# Design review: a nanobody against a DUF1905 domain-containing protein

The target was a DUF1905 domain-containing protein from Actinomycetes.

Target sequence: MPTFTAEIHRFPGPGGWHYVPVPPETADHFAPGMTRVAARIGATHWATSLLPKGDGTRFLALKAAVRKSEGLHEGDVVTVELEPGHRGG

Starting nanobody (numbered sequentially, not by an antibody scheme): EVQLVESGGGLVQPGGSLRLSCAASGGTLSTDVVGWFRQAPGKEREFVAAIILPIGITAYADSVKGRFTISADNSKNTAYLQMNSLKPEDTAVYYCAKIDPDSDYDWGQGTLVTVSS

Co-folded model of the target and the binder:
Amino acid sequence: MPTFTAEIHRFPGPGGWHYVPVPPETADHFAPGMTRVAARIGATHWATSLLPKGDGTRFLALKAAVRKSEGLHEGDVVTVELEPGHRGG
Amino acid sequence: EVQLVESGGGLVQPGGSLRLSCAASGGTLSTDVVGWFRQAPGKEREFVAAIILPIGITAYADSVKGRFTISADNSKNTAYLQMNSLKPEDTAVYYCAKIDPDSDYDWGQGTLVTVSS
């Protein structure tokens, strides 16, 4: 199972998303473009998507619920475990 | 629950253009990601383009970059895929999807694009 460490960044603009960049060697385990994954940080598991950033790299959004569960803020370094996502249900 | 309806598919000659629409009801597009995917006969569904509306990012598969443009009109709750310089290998059923990153995708039913002489 791919695992990586990344710093939490924030996209510019009002209400900009928090995200972690996914290293290419980790991202290449998954179908290209936009694809479903299962993610874990600490004790929090959630379904999400690898999203294309437009520069050839991909990222994970860290929505408010995940950040609240793990006490995450911009600049924090986290270890993320990824697995293929299940189809809905 | 949001419902998505694709339209704009059809038969077109190589080098031609089509514009696909993805109209949403039962929810708004402006807070989410809209993606276009396609599936050719006998192949897996593949990513084509995405627009990440809250942050203004667009992204494209390498095979369509420079030829296809994704956009959205929030006042019409509709996303678009402008397809130019179409090639036979673009022949597929095109699906739009609305994605909250932390939810399952909401899929449209698809619209067929055929690029043939």

All structures, and all verdicts on whether binding rose, fell or held, were computed rather than measured.

## Mutant 1: A50Y and I55M

In the binder's CDR2, A50 grazed target M34 and P52, while I55 rested on target F11. In this mutant, predicted recognition of the target was poorer, and the starting design remained the reference.

Y50 lay against target M34, L51 and P52 and hydrogen-bonded to the P52 backbone, while M55 added target G16 and W17. However, binder F47, I52 and I57 lost their respective contacts with target G33, F59 and K53. Either longer side chain may have displaced its neighbors.

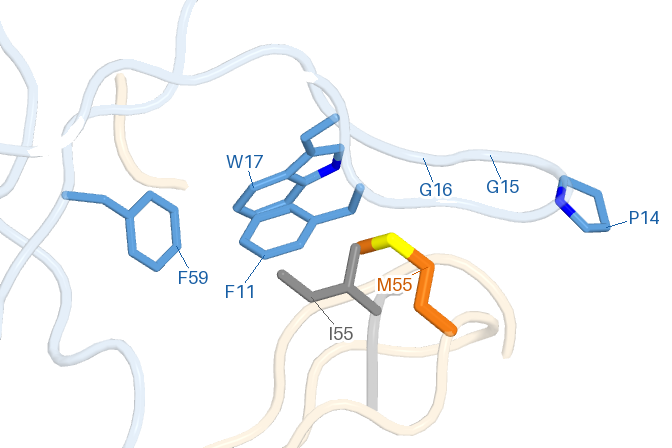
I55M near target F11, G16 and W17, with the old side chain gray, the new one orange and target residues blue. Dashes in these pictures mark polar contacts in a single prediction; the discussion ignores those that don't recur across predictions.

## Mutant 2: P101V

P101 in CDR3 touched target W17 and A61, and its backbone hydrogen-bonded to target R36, T48 and S49. P101V produced tighter predicted binding and became the reference.

Valine kept only the W17 contact, while binder Y105 gained a hydrogen bond to the backbone of target M34. The contacts alone did not explain the gain. Removing proline's backbone constraint may have let the loop settle more comfortably.

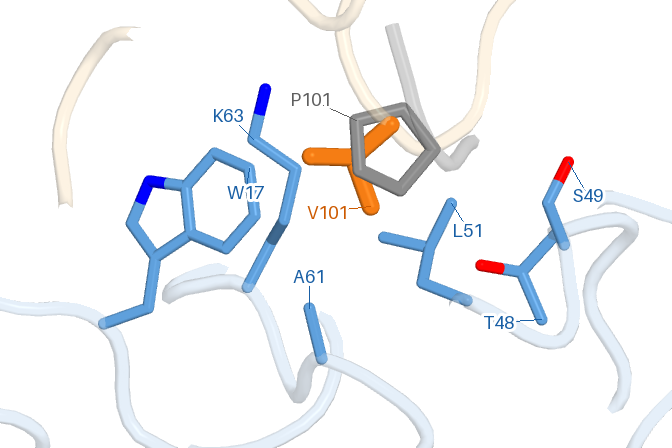
P101V among target W17, T48, S49 and A61.

## Mutant 3: D100N and Y105H

In CDR3, D100 had no lasting target contact, whereas Y105 leaned on target M34 and R36 and bonded to the M34 backbone. The computed effect was strongly unfavorable for binding, and neither substitution was kept.

The binder could not be placed reliably, so its contacts were unknown. Histidine may have been too small and polar to replace tyrosine, or the charge of D100 may have supported the loop.

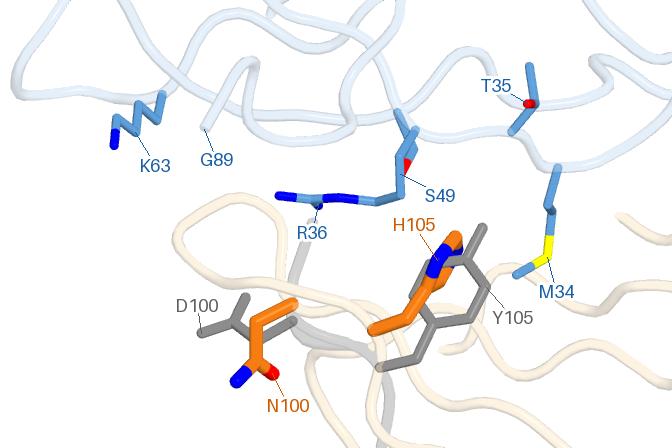
Y105H and D100N with target M34, R36, S49 and K63.

## Mutant 4: G35M and I57M

G35 in CDR1 lay just within reach of target M34, and I57 in CDR2 met target F11 and K53. Modelled recognition was far poorer in this mutant, so the reference stood.

No trustworthy binding arrangement emerged. A methionine in place of glycine could have crowded the space used by target M34, although I57M may also have contributed.

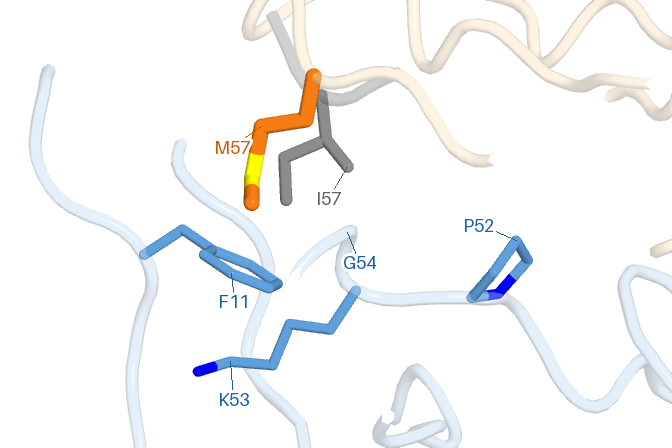
I57M laid onto the earlier design's pose, beside target F11, P52 and K53.

## Mutant 5: I57M and T58E

Binder I57 sat against target F11 and K53, and the adjacent T58 brushed target G54. Together the substitutions produced weaker predicted binding and were dropped.

M57 retained K53 but lost F11, and E58 still only skimmed G54. Binder Y105 also lost its bond to the target M34 backbone. Flexible methionine may have covered the F11 ring less well, with glutamate offering nothing in return.

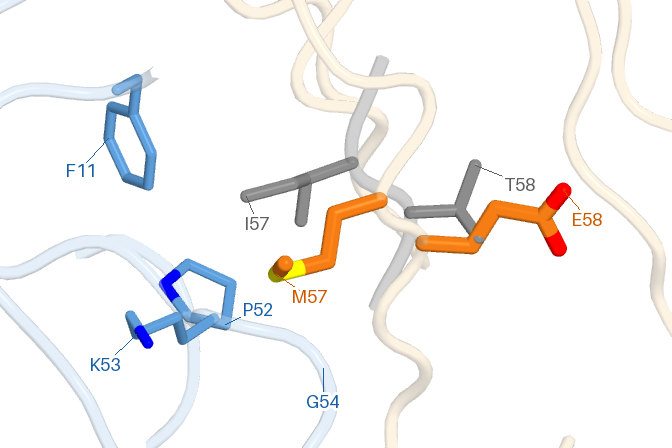
I57M and T58E near target F11, K53 and G54.

## Mutant 6: I55V and I57W

Both CDR2 isoleucines touched target F11, and I57 also reached target K53. The predicted effect was favorable for binding, and this mutant became the reference.

V55 held on to F11, while W57 spanned target F11, Y19, K53 and F59. The backbone of binder T31 gained a hydrogen bond to target W17, and binder A50 settled against target M34 and P52. In exchange, binder V33 and I52 left target L51, and I52 also left target W17. A broad indole ring plausibly suited this aromatic patch, but neither substitution was tested alone.

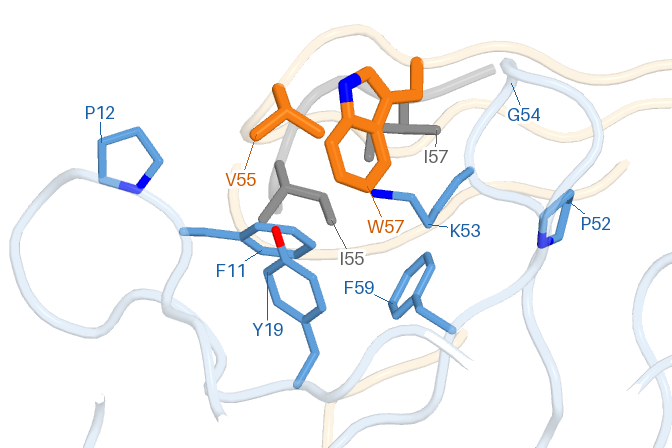
I57W and I55V with target F11, Y19, K53 and F59.

## Mutant 7: V101A

The sole target partner of binder V101 was W17. In the V101A mutant, predicted recognition was essentially intact, and the reference kept valine.

Alanine touched W17 too, suggesting that a methyl group was enough here.

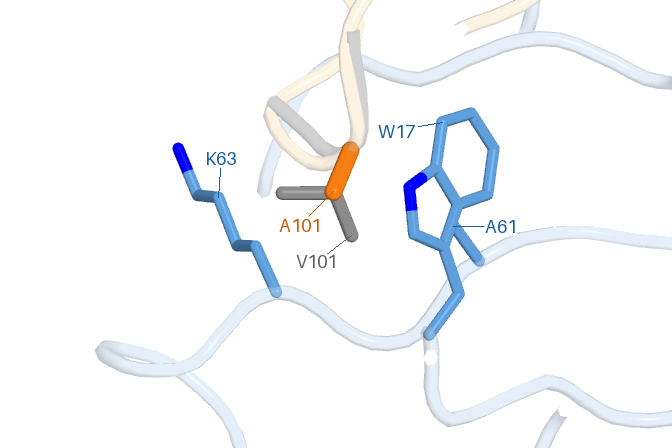
V101A beside target W17, A61 and K63.

## Mutant 8: V101W

The same CDR3 valine, resting on target W17, was changed to tryptophan. This produced much weaker computed binding and was not carried forward.

W101 reached target A61 as well as W17, and binder V33 regained target L51. However, binder S103 lost its hydrogen bonds to the side chain and backbone of target S49, and binder P54 left target F11. The bulky ring probably shifted CDR3 away from the S49 strand.

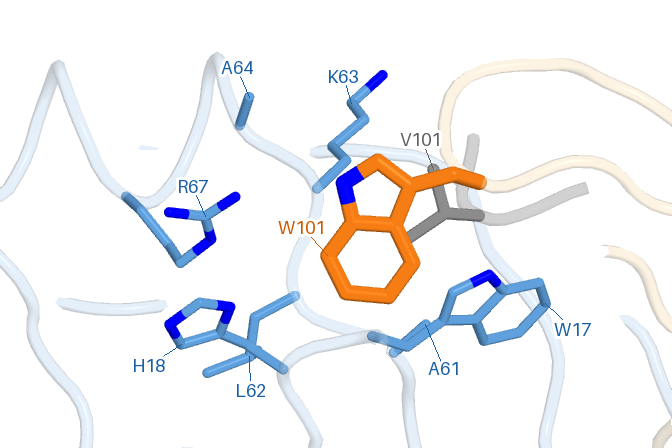
V101W among target W17, A61, K63 and R67.

## Mutant 9: P54L

In the reference, P54 of CDR2 lay against target F11. The modelled effect of P54L was strongly unfavorable for binding, so proline stayed.

Leucine met target G16 instead, and binder W57 lost target F59. Proline's compact, rigid ring may have shaped CDR2 to fit the aromatic patch.

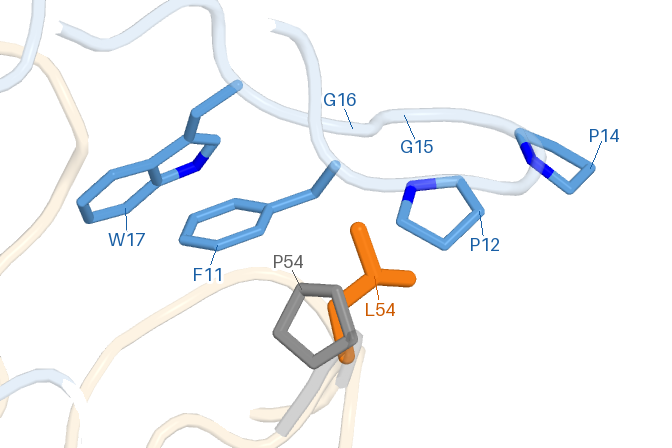
P54L near target F11, G16 and W17.

## Mutant 10: D32G and Y105I

D32 in CDR1 touched target W17, while Y105 in CDR3 lay along target R36 and hydrogen-bonded to target S49. Predicted recognition was much poorer in this mutant, which was set aside.

G32 only grazed W17, and I105 only grazed target M34. Binder T31 lost its bond to W17, and binder A50 left target M34 and P52. New contacts from binder F47 to target P52, and from binder V101 to target A61 and K63, did not compensate. Losing tyrosine's reach and hydroxyl was a plausible cause, as was a loosened CDR1.

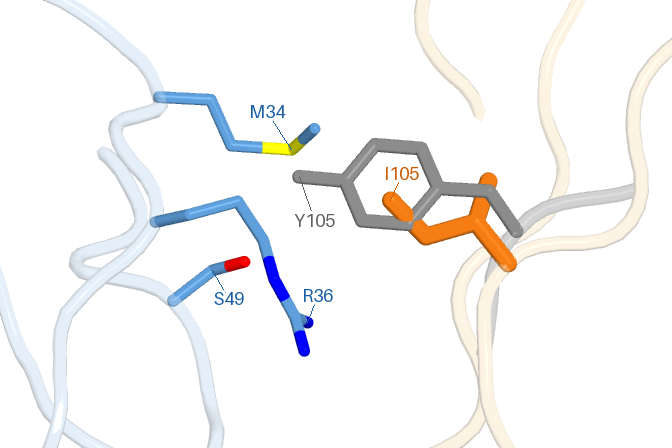
Y105I with target M34, R36 and S49.

## Mutant 11: D100L and S103A

Binder D100 skimmed target W17. Binder S103 touched target T48, bonded through its backbone to target R36, and hydrogen-bonded to both the side chain and backbone of target S49. The pair produced far weaker predicted binding, leaving the reference unchanged.

L100 remained at the fringe of W17, and A103 made no persistent target contact. Removing the serine hydroxyl seemed the likelier cause, though the leucine's share was unresolved.

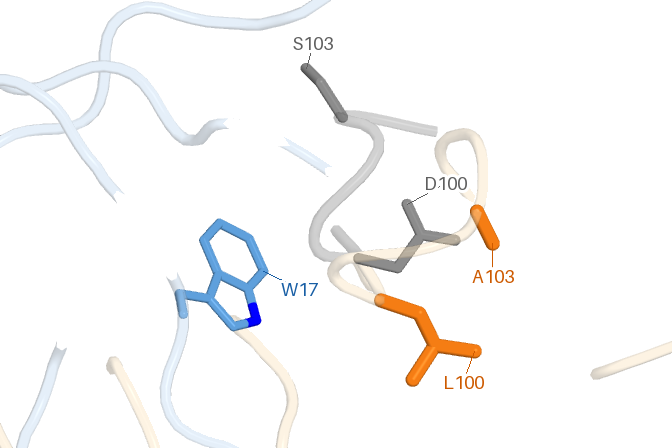
S103A and D100L with target W17, the old binder laid onto the new pose.

## Mutant 12: V55F

V55 in CDR2 sat on target F11. The computed effect of V55F was strongly unfavorable for binding, and valine was retained.

F55 touched target F11 and P12, but binder I52 and P54 both lost F11, and binder A50 lost target P52. A salt bridge from binder E44 to target R87 and a contact from binder V33 to target L51 did not offset this. The larger ring appeared to push its neighbors off a surface they had shared.

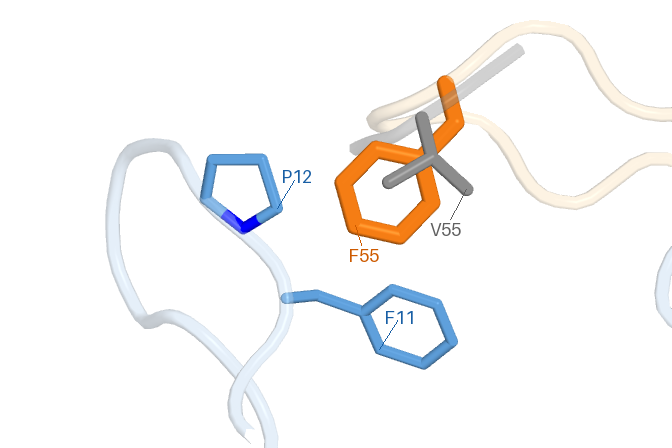
V55F beside target F11 and P12.

## Mutant 13: I99M and S103D

In CDR3, I99 touched only target M34, while S103 met target T48 and bonded to target R36 and S49. Predicted recognition was better in this mutant, which became the reference.

M99 extended across target M34, S49 and L51, and binder V33 regained L51. D103 kept both kinds of bond to S49 and lay against target A47 and T48, although the backbone bond to R36 disappeared. Methionine may have filled the hydrophobic space better, and the carboxylate may have been a stronger hydrogen-bond acceptor. Their contributions were not separated.

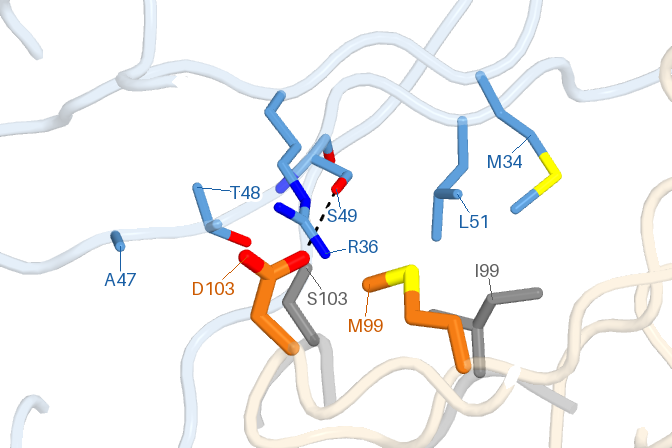
S103D and I99M with target M34, A47, T48, S49 and L51.

## Mutant 14: G35T and Y105W

Binder G35 brushed target M34, and binder Y105 covered target M34 and R36 while bonding to target S49. These substitutions produced much weaker modelled binding and were discarded.

T35 gained no firmer contact, and W105 kept only M34. Binder F37 and A50 both lost M34, and A50 also lost target P52. Added bulk at either position may have unseated M34, and tryptophan lacked the hydroxyl that could reach S49.

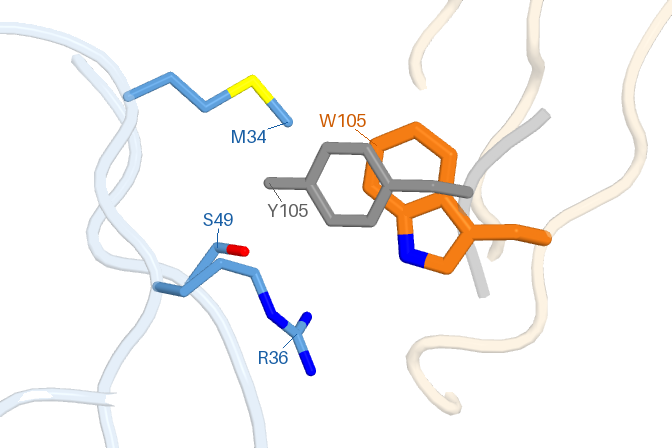
Y105W near target M34, R36 and S49.

## Mutant 15: D103F

Binder D103 lay against target A47 and T48 and hydrogen-bonded to target S49. The predicted effect of D103F was strongly unfavorable for binding, so aspartate stayed.

F103 touched target W17, T48, A61 and K63, and its backbone bonded to target R36, but the S49 bonds were gone. Binder A50 also lost target M34, and binder W57 lost target Y19. Broader nonpolar contact apparently could not replace polar pairing with the strand.

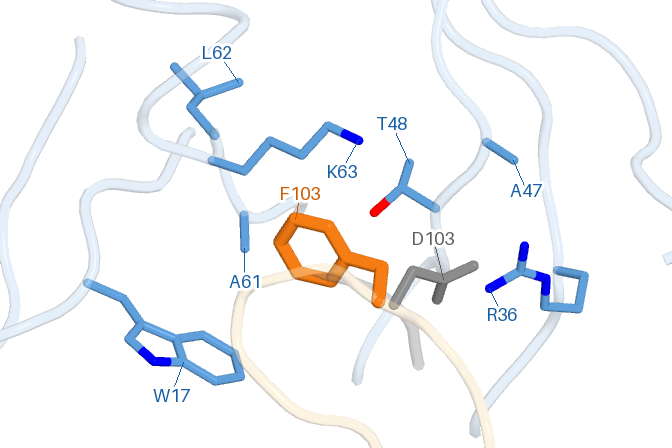
D103F among target W17, T48, A61 and K63.

## Mutant 16: D102Y and Y105H

In CDR3, D102 made only glancing contact with target K63, while Y105 engaged target M34, R36 and S49. Computed recognition was far poorer in this mutant, and the reference stood.

Its position on the target was too uncertain to interpret. The same had happened in mutant 3, which cast suspicion on the shared Y105H without isolating it.

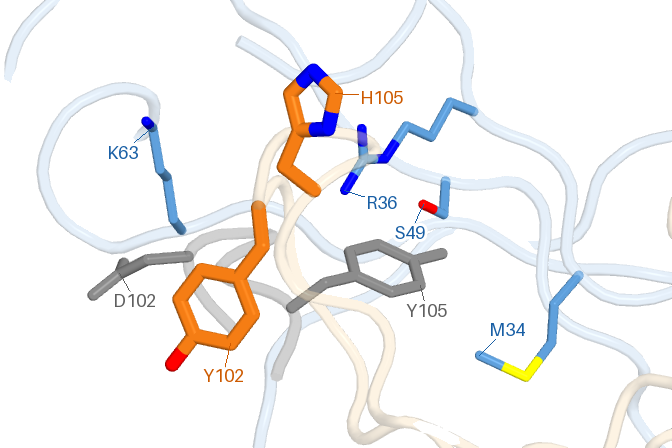
Y105H and D102Y laid onto the earlier design's pose, with target M34, R36, S49 and K63.

## Mutant 17: V101P and D103T

Binder V101 rested on target W17, and binder D103 held the target strand from A47 to S49. The pair produced much weaker predicted binding and was not adopted.

P101 touched target W17, A61 and K63, but T103 found no stable partner. Binder M99 lost target M34 and S49, and binder W57 lost target Y19. Contacts formed elsewhere, including a salt bridge from binder D104 to target R36. Proline may have redirected the loop, or branched threonine may have fitted the strand poorly despite its hydroxyl.

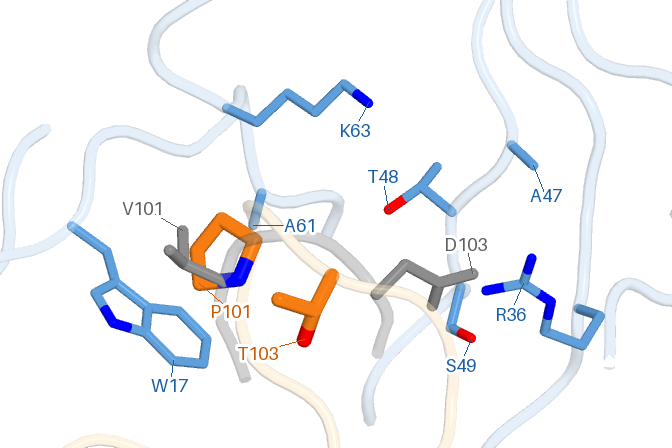
V101P and D103T with target W17, T48, S49, A61 and K63.

## The best design and what the target wants

Mutant 13 was the best design, carrying I55V, I57W, I99M, P101V and S103D. Its predicted binding was far better than that of the starting nanobody, and its interface was modelled with confidence.

Final sequence: EVQLVESGGGLVQPGGSLRLSCAASGGTLSTDVVGWFRQAPGKEREFVAAIILPVGWTAYADSVKGRFTISADNSKNTAYLQMNSLKPEDTAVYYCAKMDVDDDYDWGQGTLVTVSS

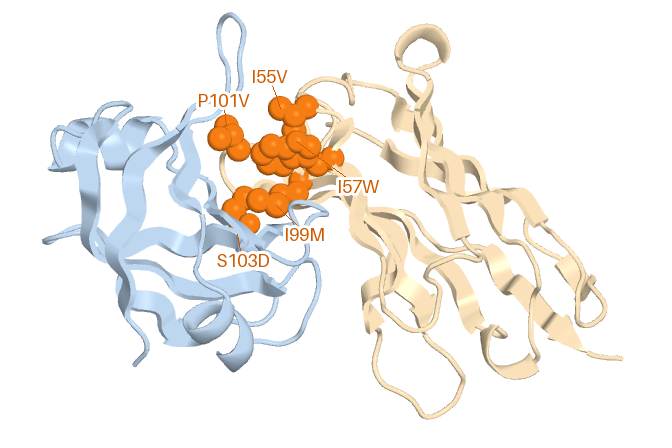
The final complex, with the target pale blue, the binder pale orange and side chains that differ from the start as orange spheres.

At the target's aromatic patch of F11, Y19 and F59, the predictions favored a CDR2 in which I52, P54, a compact V55 and a broad W57 shared F11. Leucine at 54 and phenylalanine at 55 were each strongly disfavored.

Around target M34, they favored a hydrophobic enclosure of binder V33, F37, F47, A50, M99 and Y105, with the tyrosine also reaching target R36 and S49. Every mutant that enlarged binder G35 or A50, or replaced Y105, fared worse, though each carried a second substitution.

Along the target strand from A47 to S49, they favored a small hydrogen-bonding residue at binder 103, serine or the aspartate that arrived with M99. Beside target W17, binder 101 did best as valine or alanine rather than proline. Above all, the predictions argued against large aromatic rings at binder 55, 101 and 103, where the new contacts came at the expense of existing ones.